The surface this antibody covers on its target, ferredoxin, is made of helices and loops where exposed aromatic side chains lie among acidic and basic ones.

Target sequence: MSVKLQPNMMQNAYDIKICEDYWAYDNESYYIAHVETVCEKYKISPQLLFETIGECFAYLDDVRCEYCGYVCPLQIPADIPYMRSKDSWCCEVCEHAVWREHNHR

Starting Fv: VH: QVQLVQSGAEVKKPGASVKVSCKASGYDITEKRINWMRQAPGQGLEWMGWISPKKGEEKYADKFQGRVTFTLDTSISTAYMELSRLRSDDTAVYYCARSHPGDYGFYYWGQGTLVTVSS VL: DVVMTQSPLSLPVTLGQPASISCRSSQSLLEFPPRKDLHWYLQKPGQSPQLLIYKVSYRASGVPDRFSGSGSGTDFTLKISRVEAEDVGVYYCMQDLYSPYTFGQGTKLEIK

A model of the two together, with the target as the first chain:
């Protein structure tokens, strides 16, 4: 499954297209070049790009916390192959709650 | 509680093979990777690779590719590492270890298995 | 391969004094956002390694709060605020971001 996007309700169609193009990165090419390409396409600064994509929640719904089932949030496109290379994922909340309880016995 | 118990020490001649077992208890062996490391006497740790029952995959460090095989027998909750064409510089303590939740490092380690290769 | 370089390799410490161990990677372990695939192990004499710190700065279960980790990019540090006799052993950093996973060469901590 591909990346899921949940835009902020205040984002317009132009902003959503920027987010879609940012997350369409193939993870094969140089990341900085990808950022530059998106910035040039939409005539925006990198600062504005990251502000725009920061309002859009990106996640994997096929990678779930092994304890609570929460979807796996993404921060950069390289997170996709990174998380897909793992057998499991544990969200920060469950890591602190469940792991510590089991290891104090 | 999670425990990894390895097979006993082995003495081998150059050219032979060795198979080290790692029996898991306290969790379902099919849910987490088993990593294999070795440590030559007086030396540091070296990662050899992992077996992932969940993905049905193995990863071998290039140095050992073609000489090492990881297998799993889920019916007895046991992982195996077989190293072939042994050389004297394969003398080491071999460890199995299970990944920490989220695959961040290795929290559970076997007690180690000394393999001595001498002529 | 990512080379992990520790310093010092030998660390004699007086009981109750602080200790600091450095680990440097040959490639950055930091991206945007930071990857946290840097961990520390302690191997006490005659024992298997034990996980001490994972994800750069998180203490593993049962590890006293006198142990702390920090760092980013290529430079990582393990600190012990007050060394106790039970802290004797060899400390290893390890990265599991890039295959093959690699360890530092170890730092032997001794009480002088």
């Amino acid at each position: 499954m591909s990346v899921k996007l949940q835009p902020n309700m205040m984002q317009n169609a132009y902003d959503i297209k920027i987010c879609e193009d940012y997350w369409a990165y193939d993870n094969e090419s140089y990341y900085i070049a990808h950022v530059e390409t998106v910035c040039e396409k939409y005539k925006i600064s990198p600062q504005l790009l990251f502000e725009t994509i920061g309002e859009c929640f990106a996640y994997l719904d096929d990678v779930r916390c092994e304890y609570c089932g929460y979807v796996c949030p993404l921060q950069i496109p390289a997170d996709i192959p990174y998380m897909r290379s793992k057998d499991s994922w544990c969200c920060e909340v469950c890591e602190h709650a469940v792991w510590r309880e089991h290891n104090h016995r | 509680q999670v425990q990894l118990v390895q097979s006993g020490a082995e003495v081998k001649k150059p050219g032979a093979s060795v198979k080290v077992s790692c029996k898991a208890s306290g969790y379902d062996i099919t849910e987490k990777r088993i990593n294999w490391m070795r440590q030559a006497p007086g030396q540091g740790l070296e990662w050899m690779g992992w077996i992932s029952p969940k993905k049905g995959e193995e990863k071998y460090a290039d140095k050992f590719q073609g000489r090492v095989t990881f297998t799993l027998d889920t019916s007895i909750s046991t992982a195996y590492m077989e190293l072939s064409r042994l050389r004297s510089d394969d003398t080491a303590v071999y460890y199995c270890a299970r990944s920490h939740p989220g695959d961040y490092g290795f929290y559970y380690w076997g007690q180690g298995t000394l393999v001595t290769v001498s002529s | 391969d990512v080379v992990m370089t520790q310093s010092p390799l030998s660390l004699p410490v007086t009981l109750g004094q602080p200790a600091s161990i450095s680990c440097r990677s040959s490639q950055s372990l930091l991206e945007f956002p930071p990857r946290k695939d840097l961990h520390w192990y302690l191997q006490k004499p005659g024992q298997s390694p034990q996980l001490l710190i994972y994800k750069v700065s998180y203490r593993a279960s049962g590890v006293p709060d006198r142990f702390s980790g920090s760092g980013s990019g290529t430079d990582f540090t393990l600190k012990i605020s007050r060394v106790e006799a039970e802290d004797v052993g060899v400390y290893y950093c390890m990265q599991d971001l890039y295959s093959p996973y690699t360890f530092g060469q170890g730092t032997k901590l001794e009480i002088k």

All structures and outcomes here are a computational model's view of the interface, not laboratory measurements. Binder residues carry H: or L: for the heavy or light chain, target residues have no prefix, and numbering is sequential along each chain. Each variant is built on and compared with the current lead, initially the starting Fv.

H:Ser52 in CDR-H2 hydrogen-bonds to Asp87. Does H:Ser52Arg strengthen predicted binding?

No, it gets far weaker, and the model cannot place the binder reliably. Arginine complements the aspartate's charge, but probably needs more room than the serine leaves.

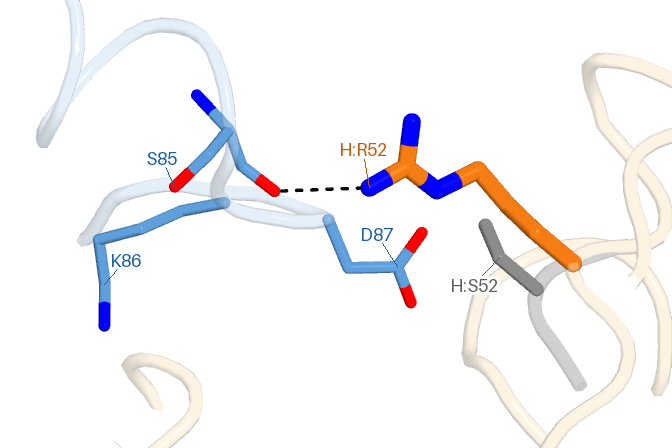
H:Ser52Arg beside Ser85, Lys86 and Asp87, with the old side chain gray, the new one orange and target residues blue. These views use one predicted model apiece and draw its polar contacts as dashes; some don't hold up in repeat predictions, and the text doesn't count them.

In CDR-L1, L:Pro33 rests on Ile76 and L:Arg35 contacts Ala78, Asp79 and Tyr82, while L:Tyr58 in CDR-L2 grazes Glu95 and His96. Is the variant with L:Pro33Arg, L:Arg35His and L:Tyr58Lys predicted to bind worse?

No, better, and it becomes the current lead. L:Arg33 lies against Gln75 and Ile76 and takes over the Asp79 salt bridge, L:His35 holds Tyr82, and L:Lys58 meets Glu95. Positive charges near these acids may help, though no substitution can be credited alone.

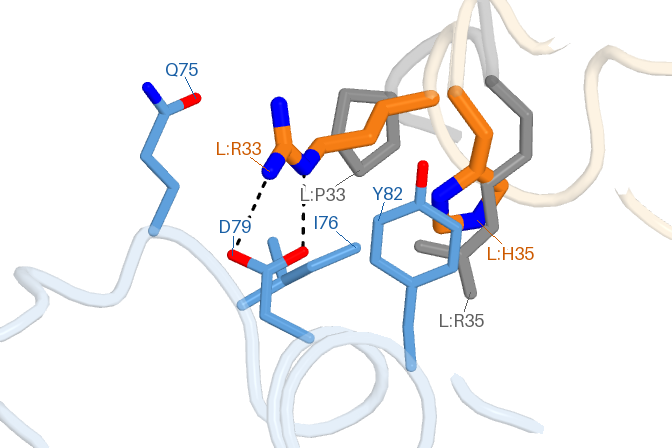
L:Pro33Arg and L:Arg35His with Gln75, Ile76, Asp79 and Tyr82.

H:Tyr108 in CDR-H3 brushes His102, and framework L:Tyr54 packs against and hydrogen-bonds to Glu95 and Trp99. Gain, loss or no change from H:Tyr108Lys with L:Tyr54Asn?

A predicted loss. Neither new residue keeps a stable contact, and H:Pro101 leaves Cys90 and Trp99. Either substitution, or the pairing, could be responsible.

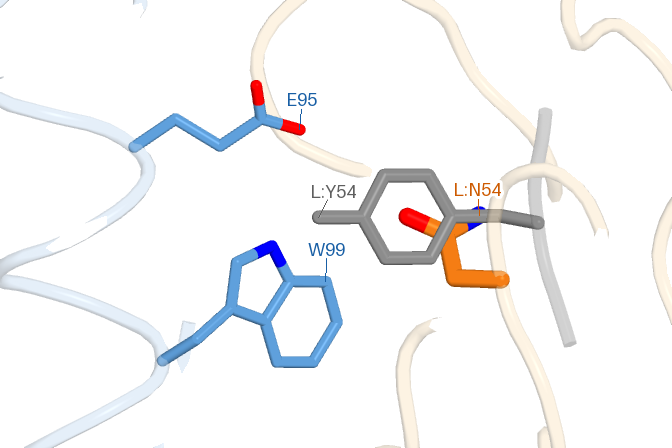
L:Tyr54Asn with Glu95 and Trp99.

L:His35 lies against Tyr82 and makes a backbone hydrogen bond to it. Does the model say L:His35Phe raises binding?

It doesn't; predicted binding is flat. Phenylalanine covers Ala78 and Tyr82, perhaps offsetting the loss of that bond and of the salt bridge from L:Asp37 to Lys86.

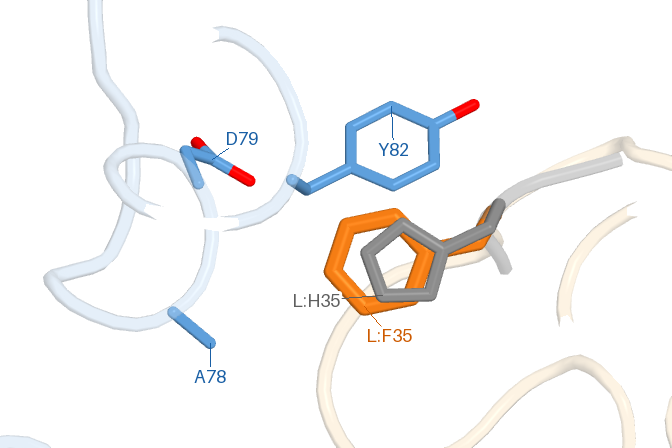
L:His35Phe with Ala78, Asp79 and Tyr82.

L:Arg33 touches Gln75 and Ile76 and pairs with Asp79. Tighter or looser modelled binding after L:Arg33Lys?

Neither, really. Lysine only skims Gln75 and Asp79, suggesting that arginine's close contacts are dispensable in this lead.

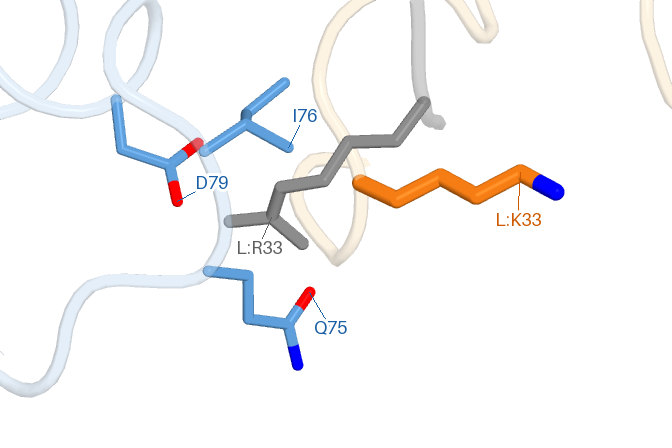
L:Arg33Lys with Gln75, Ile76 and Asp79.

H:Lys32 in CDR-H1 forms a salt bridge with Glu66 and a hydrogen bond to Ser88, while L:His35 sits on Tyr82. In the model, does H:Lys32Thr with L:His35Ile tighten or loosen the complex?

It loosens it greatly, leaving no dependable pose. Short, neutral threonine cannot replace the salt bridge, a plausible cause, although isoleucine may contribute.

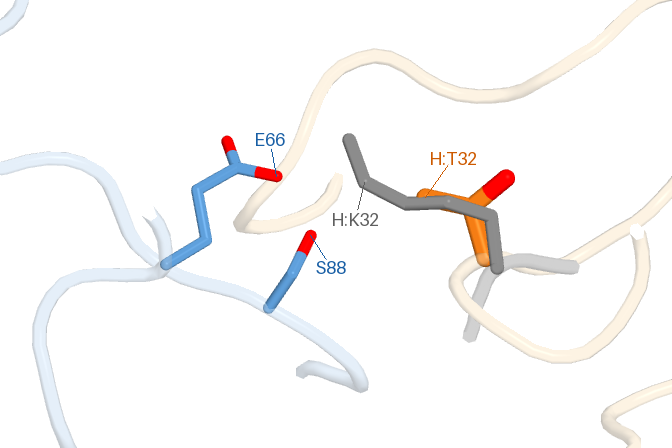
H:Lys32Thr overlaid on the lead's pose, with Glu66 and Ser88.

H:Asp103 in CDR-H3 contacts Lys86, Asp87 and Ser88; L:Arg33 reaches Gln75, Ile76 and Asp79; L:Tyr54 meets Glu95 and Trp99. Do H:Asp103Leu, L:Arg33Gly and L:Tyr54Asn strengthen binding?

No, predicted binding gets weaker. The binder shifts: H:Leu103 lands on His102, both new light-chain residues make little contact, and CDR-H2 loses hydrogen bonds to Asp87. Removing several polar anchors together probably permits the slide.

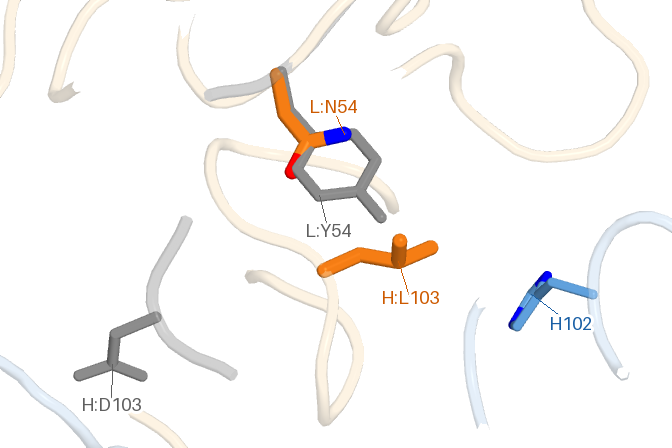
H:Asp103Leu and L:Tyr54Asn in the variant's pose, with His102.

L:Ser61 in CDR-L2 touches Trp99 and His102. Is the L:Ser61Asn variant expected to bind worse?

No, about equally. Asparagine, also small and polar, keeps the same partners and apparently adds little.

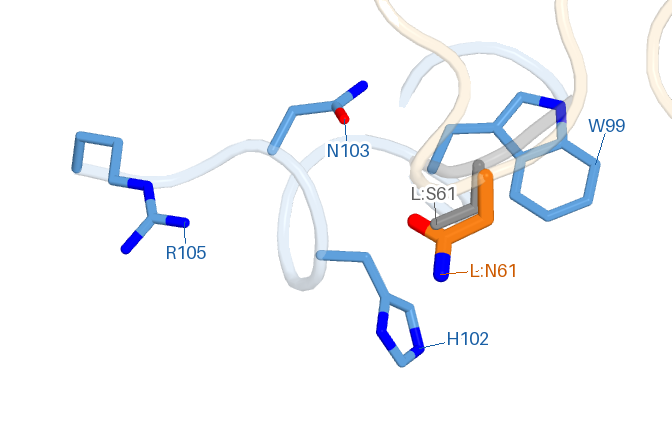
L:Ser61Asn with Trp99, His102, Asn103 and Arg105.

H:Lys32 holds Glu66 and Ser88, H:His100 in CDR-H3 contacts Tyr67 and Trp99, and L:Arg33 pairs with Asp79. Gain, loss or no change from H:Lys32Arg, H:His100Tyr and L:Arg33Pro?

No predicted change. H:Arg32 preserves the Glu66 bridge, H:Tyr100 spreads over Val98, Trp99 and His102, and L:Pro33 just reaches Ile76. Added packing may balance the lost polar contacts.

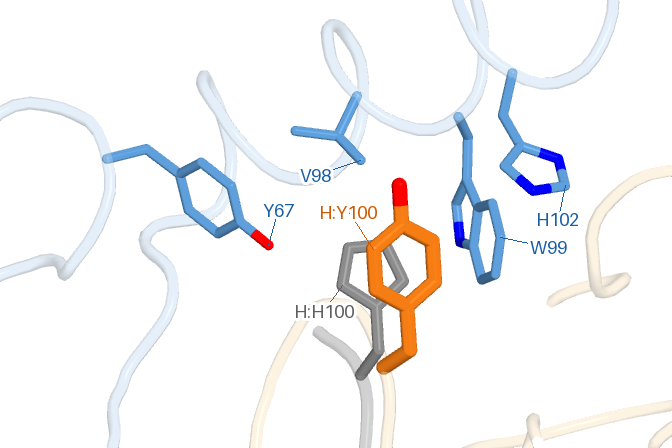
H:His100Tyr with Tyr67, Val98, Trp99 and His102.

L:Phe32 in CDR-L1 leans on the target's Tyr31. Tighter or looser predicted binding after L:Phe32Asn?

Neither. Asparagine finds no lasting partner, while L:Arg33 trades Ile76 for Tyr82 and L:His35 gains Met83. The loop seems able to compensate.

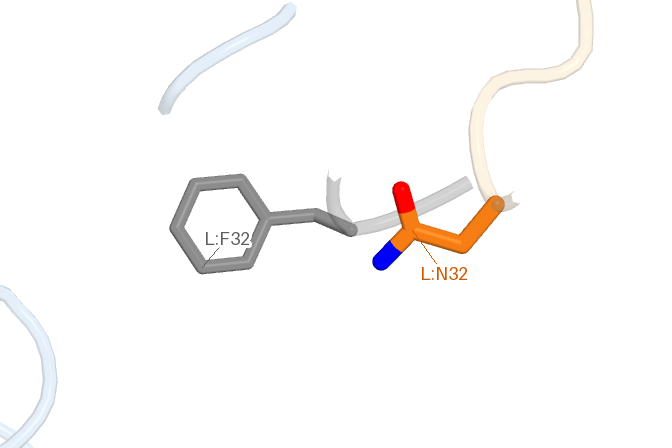
L:Phe32Asn, with no target residue close enough to draw.

L:Phe32 contacts Tyr31, and L:His35 contacts Tyr82. Does L:Phe32His with L:His35Arg tighten or loosen the modelled complex?

It tightens it, and both substitutions enter the current lead. L:His32 settles on Ala78. L:Arg35, the starting residue again, hydrogen-bonds to the Ala78 backbone, pairs with Asp79 and lies along Tyr82. Arginine's length and charge appear well suited here, but its effect is not separated from histidine's.

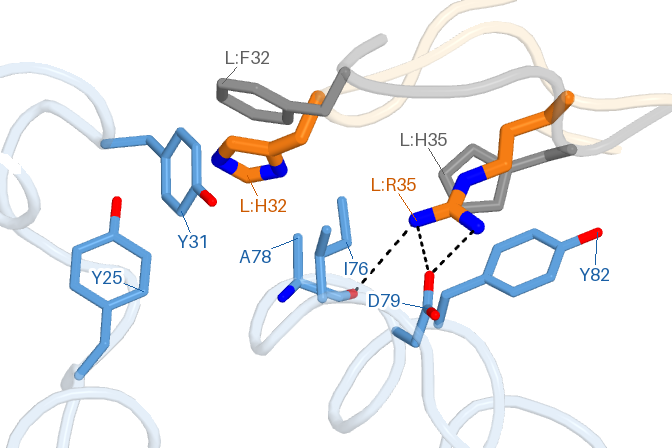
L:Phe32His and L:His35Arg with Tyr31, Ala78, Asp79 and Tyr82.

L:Arg33 engages Gln75, Ile76 and Asp79, while L:Asp37 in the same loop hydrogen-bonds to Tyr82 and pairs with Lys86. Does L:Arg33Lys with L:Asp37Gly strengthen binding?

No, computed binding gets weaker, and neither replacement holds the target. Lysine was tolerated in an earlier lead, so the missing aspartate is the likelier cause.

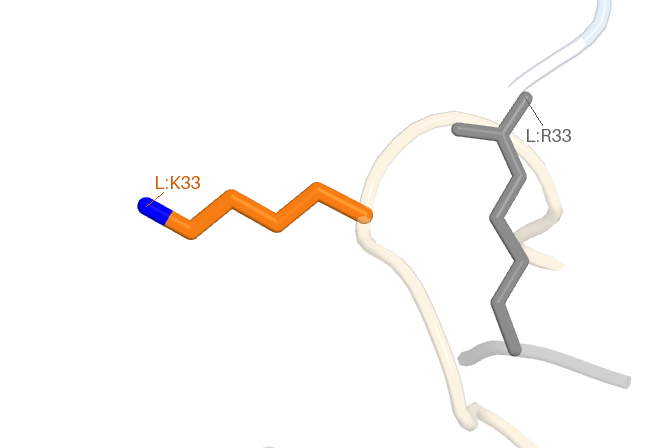
L:Arg33Lys, with no target residue within drawing range.

L:Arg33 bridges to Asp79, and L:Tyr54 hydrogen-bonds to Glu95 and Trp99. Is the variant with L:Arg33Tyr and L:Tyr54Phe predicted to bind worse?

Yes, worse. L:Tyr33 retains Gln75 and Ile76, and L:Phe54 still rests against Glu95 and Trp99, but the bridge and those two hydrogen bonds vanish. Keeping bulk without its polar partnerships may be the cost.

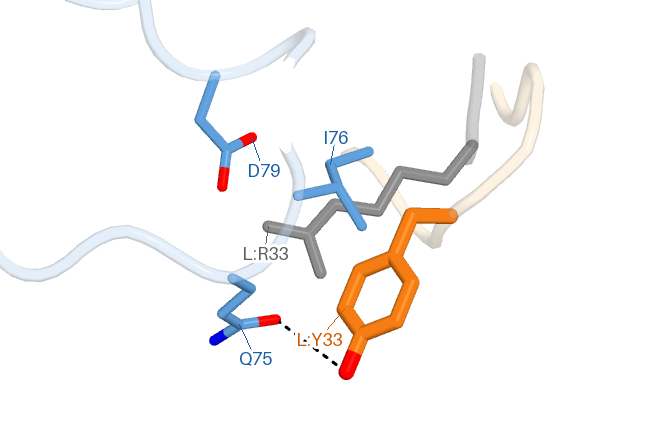
L:Arg33Tyr with Gln75, Ile76 and Asp79.

H:Gly102 in CDR-H3 hydrogen-bonds through its backbone to Glu66 and Ser88. Does H:Gly102Gln raise predicted binding?

It doesn't; it lowers it sharply, and no convincing pose emerges. Such a close backbone approach probably depends on glycine's small size or flexibility.

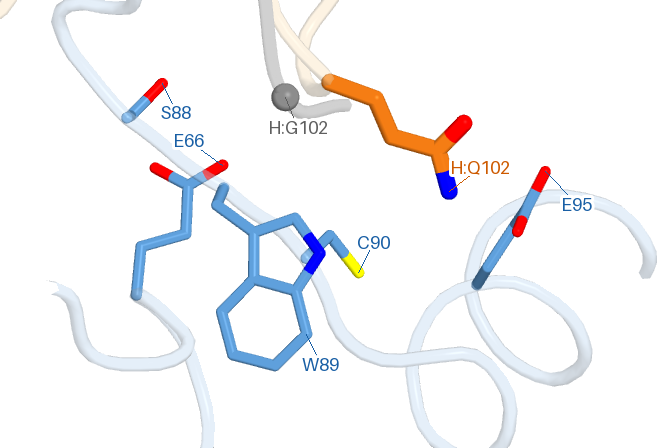
H:Gly102Gln with Glu66, Ser88, Trp89, Cys90 and Glu95.

H:Lys32 links to Glu66 and Ser88. Tighter or looser binding after H:Lys32Gln?

Far looser in the prediction, with the binder's placement uncertain. Glutamine can hydrogen-bond but has no charge. Together with the threonine and arginine variants, this suggests a need for positive charge facing Glu66.

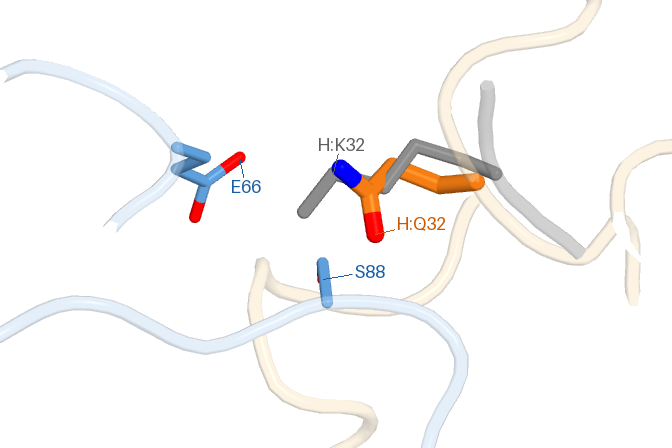
H:Lys32Gln overlaid on the lead's pose, with Glu66 and Ser88.

L:Asp37 engages Tyr82 and Lys86. In the model, does L:Asp37Tyr tighten or loosen the complex?

It loosens it severely, and no reliable pose remains. Tyrosine removes the charge partner of Lys86 and likely crowds Tyr82.

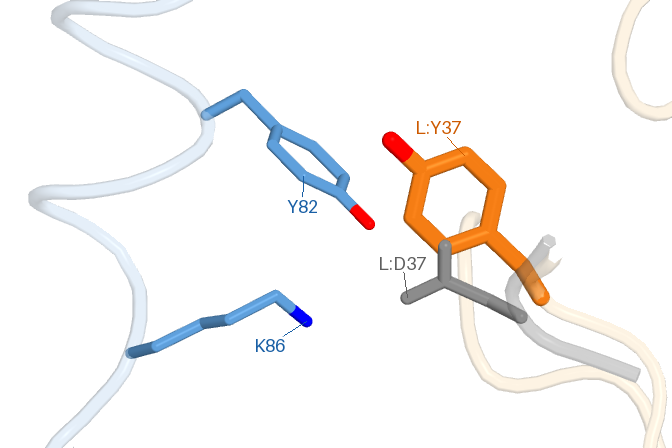
L:Asp37Tyr overlaid on the lead's pose, with Tyr82 and Lys86.

L:Glu31 in CDR-L1 touches Tyr82, L:Asp37 holds Tyr82 and Lys86, and L:Ser61 now contacts Trp99 and Asn103. Do L:Glu31Ile, L:Asp37Phe and L:Ser61Asn strengthen binding?

No, predicted binding gets far weaker, without a trustworthy pose. A ring in place of L:Asp37 is the main suspect, given the tyrosine result, though the other substitutions may contribute.

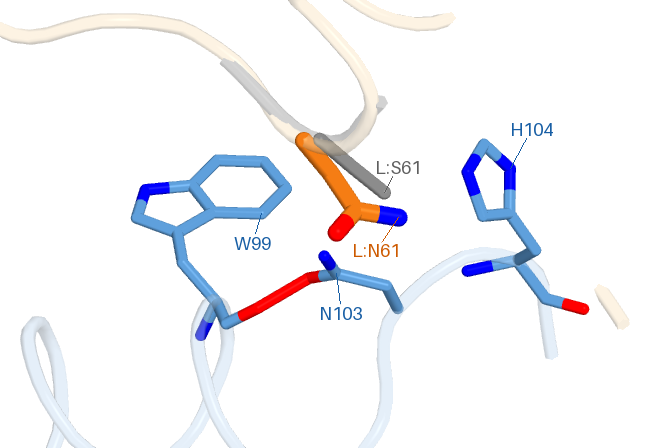
L:Ser61Asn overlaid on the lead's pose, with Trp99, Asn103 and His104.

L:Tyr54 packs against and hydrogen-bonds to Glu95 and Trp99. Is the variant with L:Tyr54Asn alone expected to bind worse?

No, better, and it becomes the current lead. Asparagine touches only Trp99, so local contacts do not explain the gain. A subtle resettling might: H:Pro101 gains packing with Val98 and H:Tyr104 with Tyr82, and the close like-charge approach of H:Asp103 to Asp87 disappears, though so does a salt bridge from H:Lys55. The earlier losses involving L:Tyr54Asn may reflect its companion substitutions or the different lead.

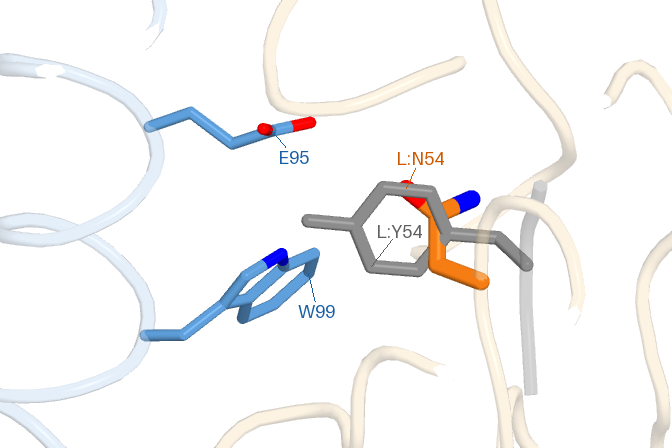
L:Tyr54Asn with Glu95 and Trp99.

This last variant is the best overall, differing from the start by L:Phe32His, L:Pro33Arg, L:Tyr54Asn and L:Tyr58Lys. It is predicted to bind far better than the start, with moderate confidence in the modelled interface.

Final Fv: VH: QVQLVQSGAEVKKPGASVKVSCKASGYDITEKRINWMRQAPGQGLEWMGWISPKKGEEKYADKFQGRVTFTLDTSISTAYMELSRLRSDDTAVYYCARSHPGDYGFYYWGQGTLVTVSS VL: DVVMTQSPLSLPVTLGQPASISCRSSQSLLEHRPRKDLHWYLQKPGQSPQLLINKVSKRASGVPDRFSGSGSGTDFTLKISRVEAEDVGVYYCMQDLYSPYTFGQGTKLEIK

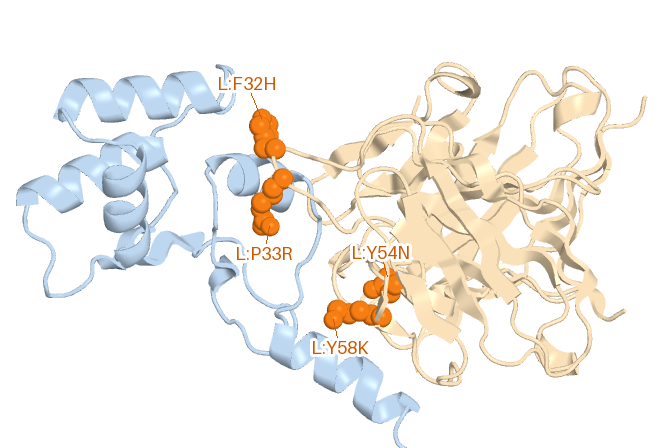
The whole final complex, with the target pale blue, the binder pale orange and side chains that differ from the start as orange spheres.

What does this target want from a binder?

The predictions favor matched charges: a positive side chain at H:32 facing Glu66, and a compact aspartate at L:37 for Tyr82 and Lys86. They favor keeping H:Ser52 and H:Gly102 small where the binder approaches Asp87 and Ser88. Near Ala78 and Asp79, the preferred combination is L:His32 with arginines at L:33 and L:35, though this stretch tolerates some change. Trp99 is covered by H:His100, H:Pro101 and H:Tyr107, with asparagine preferred over tyrosine at L:54 in the final setting. The changes to avoid, as modelled, are neutralizing H:32, putting long side chains at H:52 or H:102, and replacing L:Asp37, especially with an aromatic ring.